# Side-chain replacements in a nanobody against a Roseateles PIN domain-containing protein

Target, a PIN domain-containing protein from Roseateles: MSGRPRVAFDTAIVLRALIFNNAESKRMRAAWQTGQCQALIGSGTARALMKSLAFPAFKLDEAQQLELLADFLPYAEVVDDKADVGLGKSASPVAALAIACAASLDYLVSDCPKLRGDLARRVKSSKRVGIGCLGSEEFLSRL

Starting nanobody (VHH), numbered sequentially along the chain: QVQLVESGGGLVQPGRSLRLSCAASGYIFADDIMAWYRQAPGKQRELVASILNDSFSNYADSVKGRFTISRDNGKNTVYLQMNSLKPEDTAVYYCNVNDNEYWGQGTQVTVSS

Predicted complex (target, then binder):
Amino acid sequence: MSGRPRVAFDTAIVLRALIFNNAESKRMRAAWQTGQCQALIGSGTARALMKSLAFPAFKLDEAQQLELLADFLPYAEVVDDKADVGLGKSASPVAALAIACAASLDYLVSDCPKLRGDLARRVKSSKRVGIGCLGSEEFLSRL
Amino acid sequence: QVQLVESGGGLVQPGRSLRLSCAASGYIFADDIMAWYRQAPGKQRELVASILNDSFSNYADSVKGRFTISRDNGKNTVYLQMNSLKPEDTAVYYCNVNDNEYWGQGTQVTVSS
Repeated sequence: MSGRPRVAFDTAIVLRALIFNNAESKRMRAAWQTGQCQALIGSGTARALMKSLAFPAFKLDEAQQLELLADFLPYAEVVDDKADVGLGKSASPVAALAIACAASLDYLVSDCPKLRGDLARRVKSSKRVGIGCLGSEEFLSRL
Repeated sequence: QVQLVESGGGLVQPGRSLRLSCAASGYIFADDIMAWYRQAPGKQRELVASILNDSFSNYADSVKGRFTISRDNGKNTVYLQMNSLKPEDTAVYYCNVNDNEYWGQGTQVTVSS
């Protein structure tokens, strides 16, 4: 019997789970809302989520953006993701978070192949091991 | 200040394809949403497609299944592959980053027999 996994979620995973109301989105929200995992968040990933929710094409007013944020942020543990500030502007926020807290992180969850490849490269260069990267389907299957 | 340069437009017959490119200069973050808009004569500018990353993109209903948005963060570039073009797709196409206030000149796409 293992403790609940500590998870860094790609911004696209969180955004999809908050904006849509299909079965997969509901299961993903339940994963962090019912304690099946411990979501982690840092300054970079919080900024990315907030910018994405504010994108005008989603047609969310400020109250709606805050309501959606309330479905995620209260369940996330805030961690310091600034340990590797020299990664450059093209670095994915969630990959930077995963590297910064690798010792206490079980999984990074993303469906983006480019992001998963970026994580693998950064893990190798940082000499860290044990960071798993899962797609959303595989992550949900393990809960 | 992001500067945007669109290219790849032209005059094509219905059913043909075009690939638009947008080179952005300045700072582009991996978490910035990049998008393509279009504006036909006498119409308001409308969103065509947007992309956060390869696993999260959105399309206007009128272009779903025909257009594909993609981005290359290493080149600060966003692309729009436009297949099965229709006369209704005739417009000036613009790219944008995070819906900022600066717009480029756009690139003209004309679909006509």

All structures and outcomes here come from computational predictions of the binding interface, and none is measured.

## M34→I

Taken on its own, M34→I is predicted to disfavor binding. Binder M34, in CDR1, has no stable contact with the target, yet the variant cannot be placed reliably, so the contacts don't explain the loss. This position usually faces the nanobody core, where a β-branched side chain might disturb the loop's support. The starting design remains the parent, meaning the best design so far.

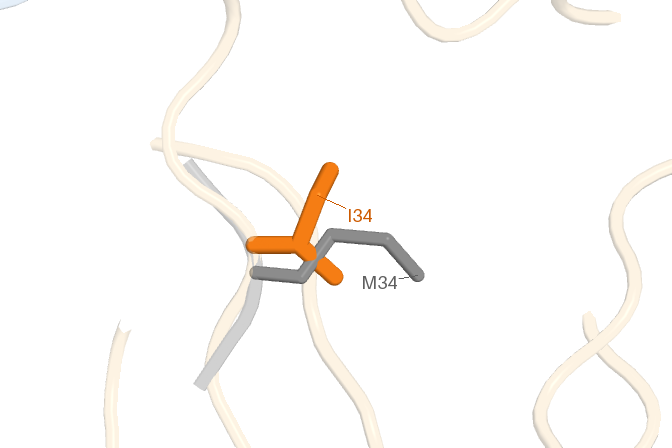
Binder M34→I, with no target residue near enough to draw; close-ups show the old side chain in gray, the new one in orange and target residues in blue. Throughout, dashed lines are the polar contacts of just the one model drawn; a bond that most other predictions lack is treated as absent in the text.

## D31→S + D54→Y + D99→Q

With D31→S + D54→Y + D99→Q, the binder falls far short of the parent in predicted binding. In the parent, D31 (CDR1) forms a salt bridge with target R47, D54 (CDR2) forms one with target K114, and D99 (CDR3) rests against target P56. The variant has no trustworthy pose. Removing acidic partners from a basic surface is a plausible cause, though no single replacement can be blamed, and none is kept.

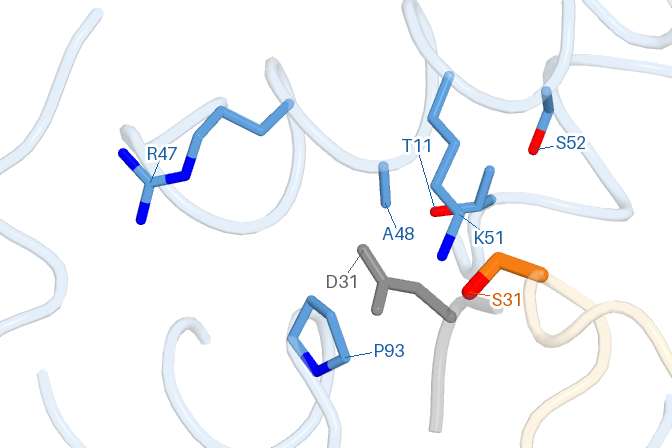
Binder D31→S, shown with target T11, R47, A48, K51, S52 and P93.

## N58→I + D99→N

Relative to the parent, N58→I + D99→N is predicted to bind better. In CDR2, binder N58 only grazes target F58, whereas isoleucine lies against the ring, a sensible pairing of nonpolar groups. In CDR3, N99 keeps the contact that D99 had with target P56.

Binder I33 also reaches target F58 now. Binder D31 trades its salt bridge with target R47 for a hydrogen bond to target T11, and ends up near the like charge of target D10. The credit can't be divided between the replacements, and both go into the new parent.

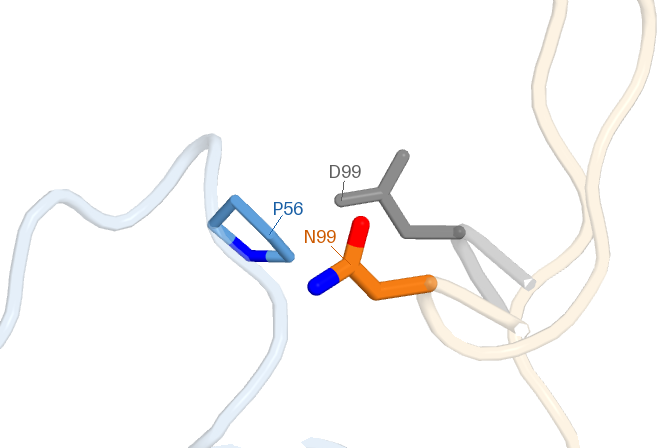
Binder D99→N beside target P56.

## N98→D + N100→D + E101→K

Put simply, N98→D + N100→D + E101→K makes the modelled binder stick much more tightly. All three sit in CDR3. Binder N98 already touches target K51, and aspartate adds a salt bridge with almost no change in shape. Binder D100 reaches target P56, where N100 had no stable contact, while position 101 makes none before or after.

Binder N99 also gains a hydrogen bond to the backbone of target K51 and a contact with target F55, although framework L47 loses touch with that ring. The new charge pair is an attractive explanation, but it is not tested alone. All three replacements are carried forward.

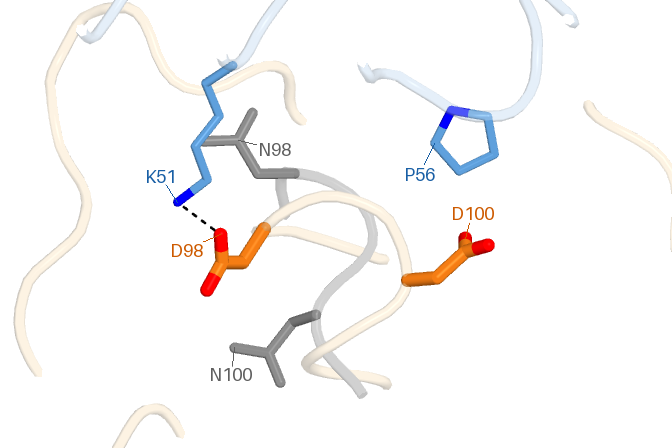
Binder N98→D and N100→D with target K51 and P56.

## F29→I + F56→L + D98→G

The F29→I + F56→L + D98→G variant is predicted to bind far worse. In the parent, F29 (CDR1) lies against target R47 and K89, F56 (CDR2) against target L15, R16, F20 and F58, and D98 (CDR3) pairs with target K51. The variant's placement is too uncertain to read new contacts from. Giving up aromatic surface and a salt bridge together may simply cost too much, and the parent stays.

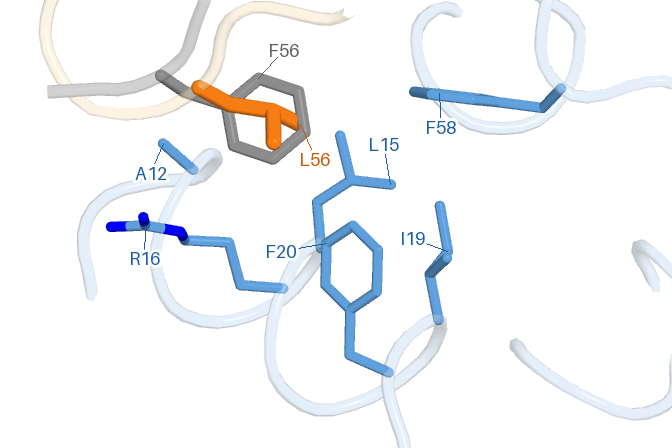
Binder F56→L with target A12, L15, R16, I19, F20 and F58.

## A30→L + S50→Y + F56→Y

Grafting A30→L + S50→Y + F56→Y onto the parent greatly loosens its predicted grip. In CDR1, A30 skims the target around K89–P93, and leucine settles against target S92. In CDR2, Y50 adds target F58 to the serine's contact with target F55, while Y56 keeps the phenylalanine's neighbors.

Elsewhere, binder D54 stops lying against target K114, and framework R71 loses its backbone hydrogen bond with that lysine. The added bulk may shift the binder enough to weaken that edge of the interface. The set is dropped.

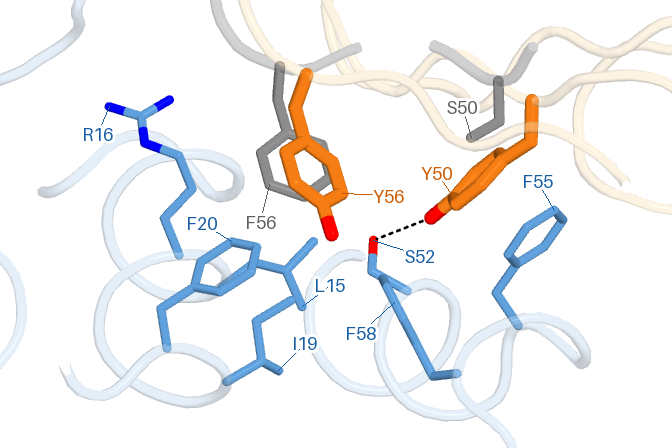
Binder F56→Y and S50→Y with target L15, R16, I19, F20, S52, F55 and F58.

## I33→W

By itself, I33→W appears to favor binding in the prediction. Binder I33, in CDR1, touches target S52, F55 and F58. Tryptophan keeps these, extends to target L15 and hydrogen-bonds to the backbone of target S52. The indole seems to suit this spot because it offers both a broad nonpolar face and an NH donor.

Around it, binder L47 regains target F55, binder L52 meets target S52, and binder D31 sits closer against target T11. The gain comes despite binder D32 losing its salt bridge with target K51 and binder F56 losing target F58. W33 joins the parent.

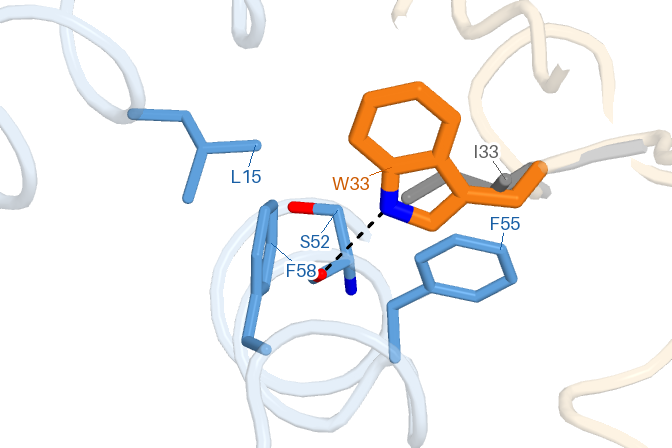
Binder I33→W among target L15, S52, F55 and F58.

## F29→L + A35→L

Carrying F29→L + A35→L, both in CDR1, the binder is expected to underperform the parent badly. Binder F29 lies against target R47, but L29 finds no lasting partner. L35 touches target F55, as alanine already did. Binder D31 also loses its hold on target T11, and binder D32 its salt bridge with target R47. This suggests a displaced loop, which either replacement could cause. Neither is kept.

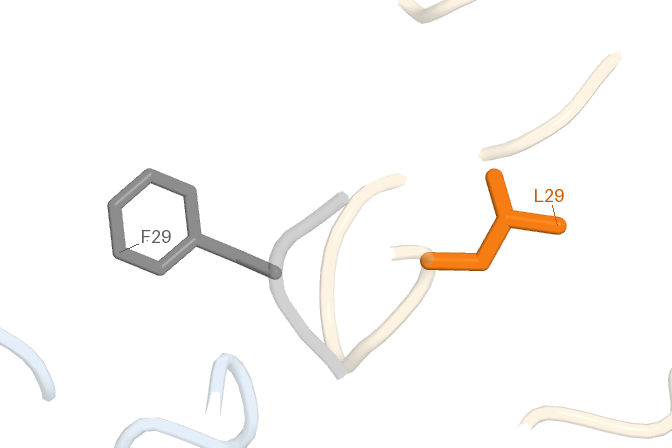
Binder F29→L, with the old binder laid onto the new pose and no target residue near enough to draw.

## S50→T + F56→Y

Compared with the parent, S50→T + F56→Y, both in CDR2, is computed to bind far worse. Binder T50 still touches target F55. Binder Y56 keeps target A12, L15 and R16 but exchanges F20 for F58. Binder W33 loses its hydrogen bond to the backbone of target S52, though it forms another with the same residue, and binder A35 leaves target F55.

Just a methyl and a hydroxyl are added, so this region may have little spare room. Both variants with Y56 also change position 50, which leaves the cause unresolved. The parent stands.

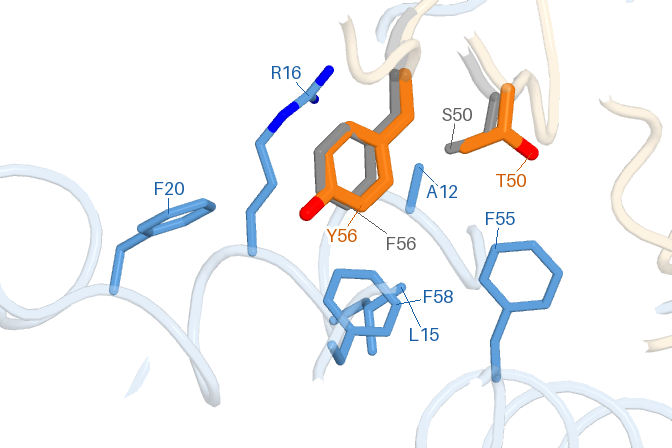
Binder F56→Y and S50→T with target A12, L15, R16, F20, F55 and F58.

## Y27→F

Y27→F leaves the modelled binder sticking about as tightly as before. Binder Y27, in CDR1, rests against target K89 and hydrogen-bonds to its backbone. Phenylalanine gives up that bond but touches both K89 and S90 of the target. The hydroxyl therefore seems dispensable, or the extra contact makes up for it. With no clear gain, the parent keeps Y27.

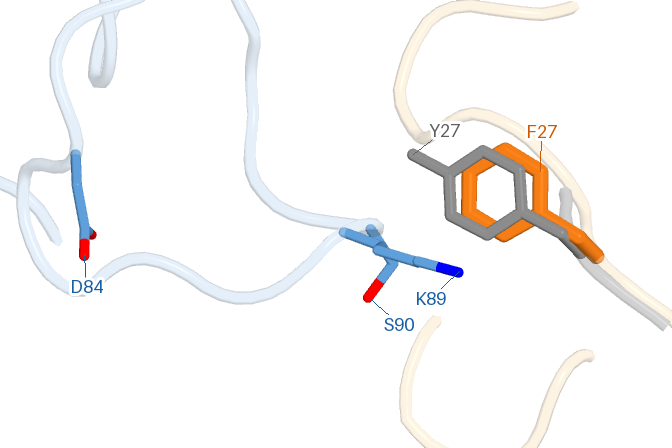
Binder Y27→F near target D84, K89 and S90.

## D32→V + F56→D + D98→W

The D32→V + F56→D + D98→W variant binds far worse according to the prediction. In the parent, D32 (CDR1) and D98 (CDR3) form salt bridges with target R47 and K51, respectively, and F56 (CDR2) covers target A12, L15, R16 and F20. No dependable pose emerges for the variant. It puts nonpolar groups where charges were paired and a carboxylate on a largely greasy patch, and any of these mismatches could contribute. It is discarded.

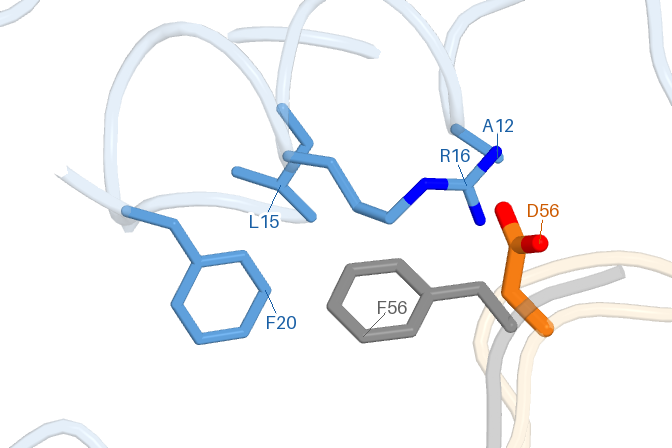
Binder F56→D, with the variant laid onto the earlier design's pose, beside target A12, L15, R16 and F20.

## Y27→R + D31→N + D54→N

Adding Y27→R + D31→N + D54→N to the parent sharply weakens its computed grip. In CDR1, R27 loses the tyrosine's hold on target K89, perhaps through charge repulsion. N31 removes the like-charge approach to target D10 and adds contact with target A48, but loses the hydrogen bond to target T11. In CDR2, N54 no longer engages target K114.

Binder F29 and D32 also let go of target R47, with D32 turning to target K51. Making the binder more positive plausibly suits this surface poorly, and the set is not kept.

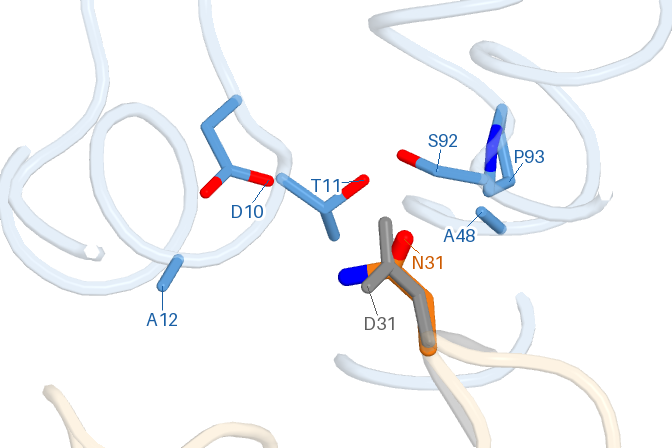
Binder D31→N with target D10, T11, A12, A48, S92 and P93.

## D32→S

Taken alone, D32→S is predicted to disfavor binding. The CDR1 aspartate forms a salt bridge with target R47, whereas the short, neutral serine makes no consistent contact. Binder F29 and D31 pick up contacts with target A48, but binder L47 loses target F55 and binder N99 no longer rests against target K51. This single replacement is good evidence that an acid is useful here, and D32 stays.

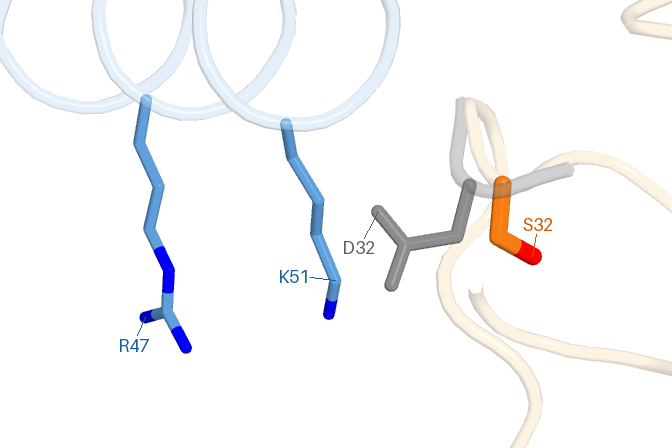
Binder D32→S near target R47 and K51.

## F29→W + S50→Q

With F29→W + S50→Q in place, the binder trails the parent by a wide predicted margin. In CDR1, W29 fails to keep the phenylalanine's contact with target R47, so being aromatic may not be enough. In CDR2, Q50 still touches target F55. As in the variant with T50, binder W33 loses its hydrogen bond to the backbone of target S52 and binder A35 loses target F55. That repetition hints at crowding around position 50, without isolating it. The parent is unchanged.

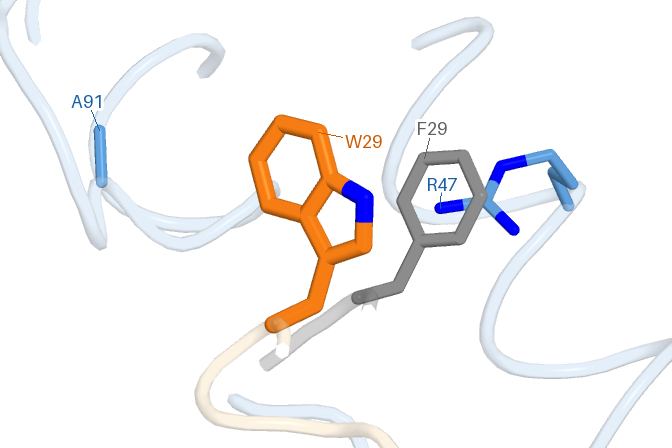
Binder F29→W near target R47 and A91.

## F29→I

Relative to the parent, F29→I is expected to bind worse. Isoleucine loses the contact with target R47, and its CDR1 neighbors shift too: Y27 stops resting against target K89, D31 against target T11, and D32 switches from target R47 to K51. Since leucine and tryptophan also miss R47, phenylalanine's particular size and flat shape may be what seats this loop. F29 is retained.

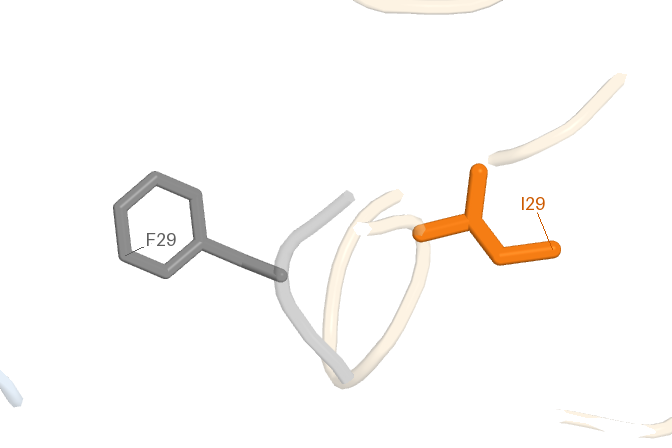
Binder F29→I, with the old binder laid onto the new pose and no target residue close enough to show.

## W33→Y + S55→Y

In short, W33→Y + S55→Y makes the binder stick much less tightly in the model. In the parent, W33 (CDR1) fills the site around target L15, S52, F55 and F58. Binder S55 (CDR2) tucks against target D111 and C112 and has a backbone hydrogen bond with target R16. The variant cannot be positioned with confidence. Tyrosine may be a poor stand-in for the indole, too large for the serine's niche, or both. Neither replacement is carried forward.

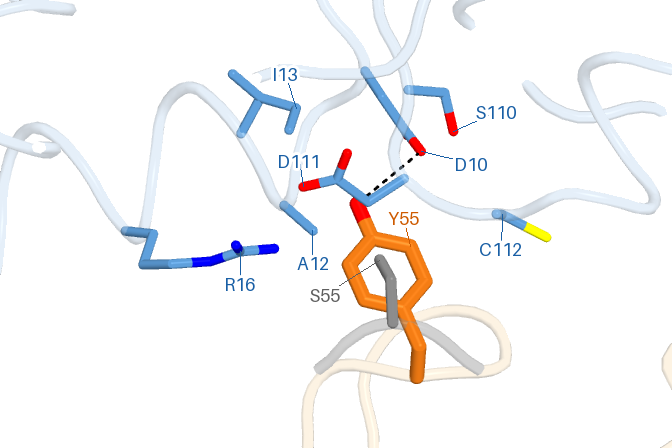
Binder S55→Y with target D10, A12, I13, R16, S110, D111 and C112.

## W33→T

The W33→T variant is predicted to bind far worse. Threonine at this CDR1 position reaches only target F55, giving up target L15, S52 and F58 along with the backbone hydrogen bond. Binder L52 also loses target S52, and binder D31 no longer lies against target T11. Threonine and isoleucine each rank below tryptophan as single replacements, which suggests that filling this site matters. W33 stays.

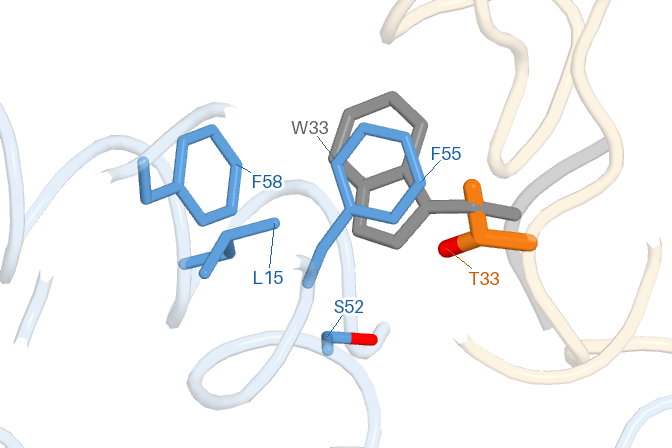
Binder W33→T among target L15, S52, F55 and F58.

## D31→Y

Putting D31→Y into the parent loosens its predicted grip. Locally, this CDR1 replacement looks appealing: tyrosine turns the like-charge approach to target D10 into a hydrogen bond, still touches target T11 and P93, and adds A48. However, the hydrogen bond to target T11 goes, binder L52 loses T11, binder Y27 no longer rests against target K89, and binder D32 moves from target R47 to K51. Accommodating the ring may cost more than relieving the repulsion returns, and D31 is kept.

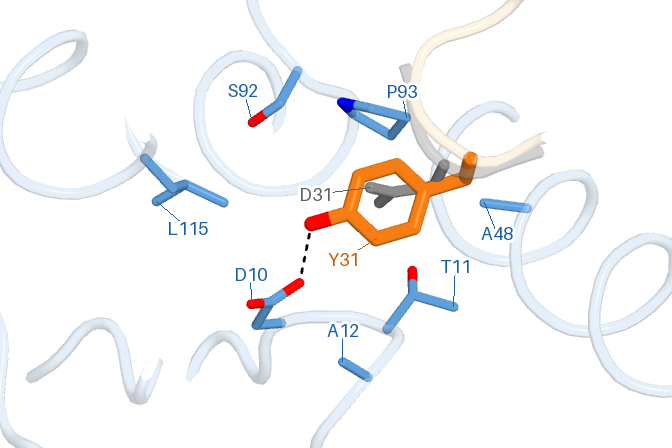
Binder D31→Y with target D10, T11, A12, A48, S92, P93 and L115.

## The final design and what the target wants

The best design overall carries I33→W + N58→I + N98→D + D99→N + N100→D + E101→K. It is predicted to bind far better than the start, with a confidently modelled interface.

Final sequence: QVQLVESGGGLVQPGRSLRLSCAASGYIFADDWMAWYRQAPGKQRELVASILNDSFSIYADSVKGRFTISRDNGKNTVYLQMNSLKPEDTAVYYCNVDNDKYWGQGTQVTVSS

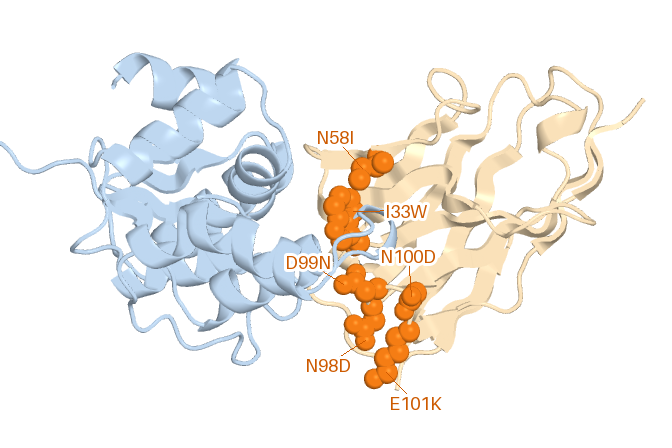
The final complex, with the target in pale blue, the binder in pale orange and side chains that differ from the start as orange spheres.

The predictions favor nonpolar cover for the target patch formed by L15, F20, F55 and F58. The clearest preference is tryptophan at binder position 33, which also hydrogen-bonds to the backbone of target S52. Binder F56 and I58 extend that cover, though neither is tested alone. Phenylalanine is favored at binder position 29, against target R47, while position 27 accepts either tyrosine or phenylalanine beside target K89.

Around this patch, the predictions favor acids facing the target's basic residues: binder D32 with target R47, D98 with target K51, and D54 with target K114. Only D32 is supported by a single replacement. Binder N99 and D100 complete the CDR3 contact around target F55 and P56, and binder D31 is preferred to tyrosine despite sitting near target D10.

The models argue against shrinking W33, replacing F29, removing those acids, or putting isoleucine at binder position 34. They also suggest keeping the binder's serines at 50 and 55 small, although larger residues there appear only in combinations. A new local contact is not enough if the surrounding loop loses its own.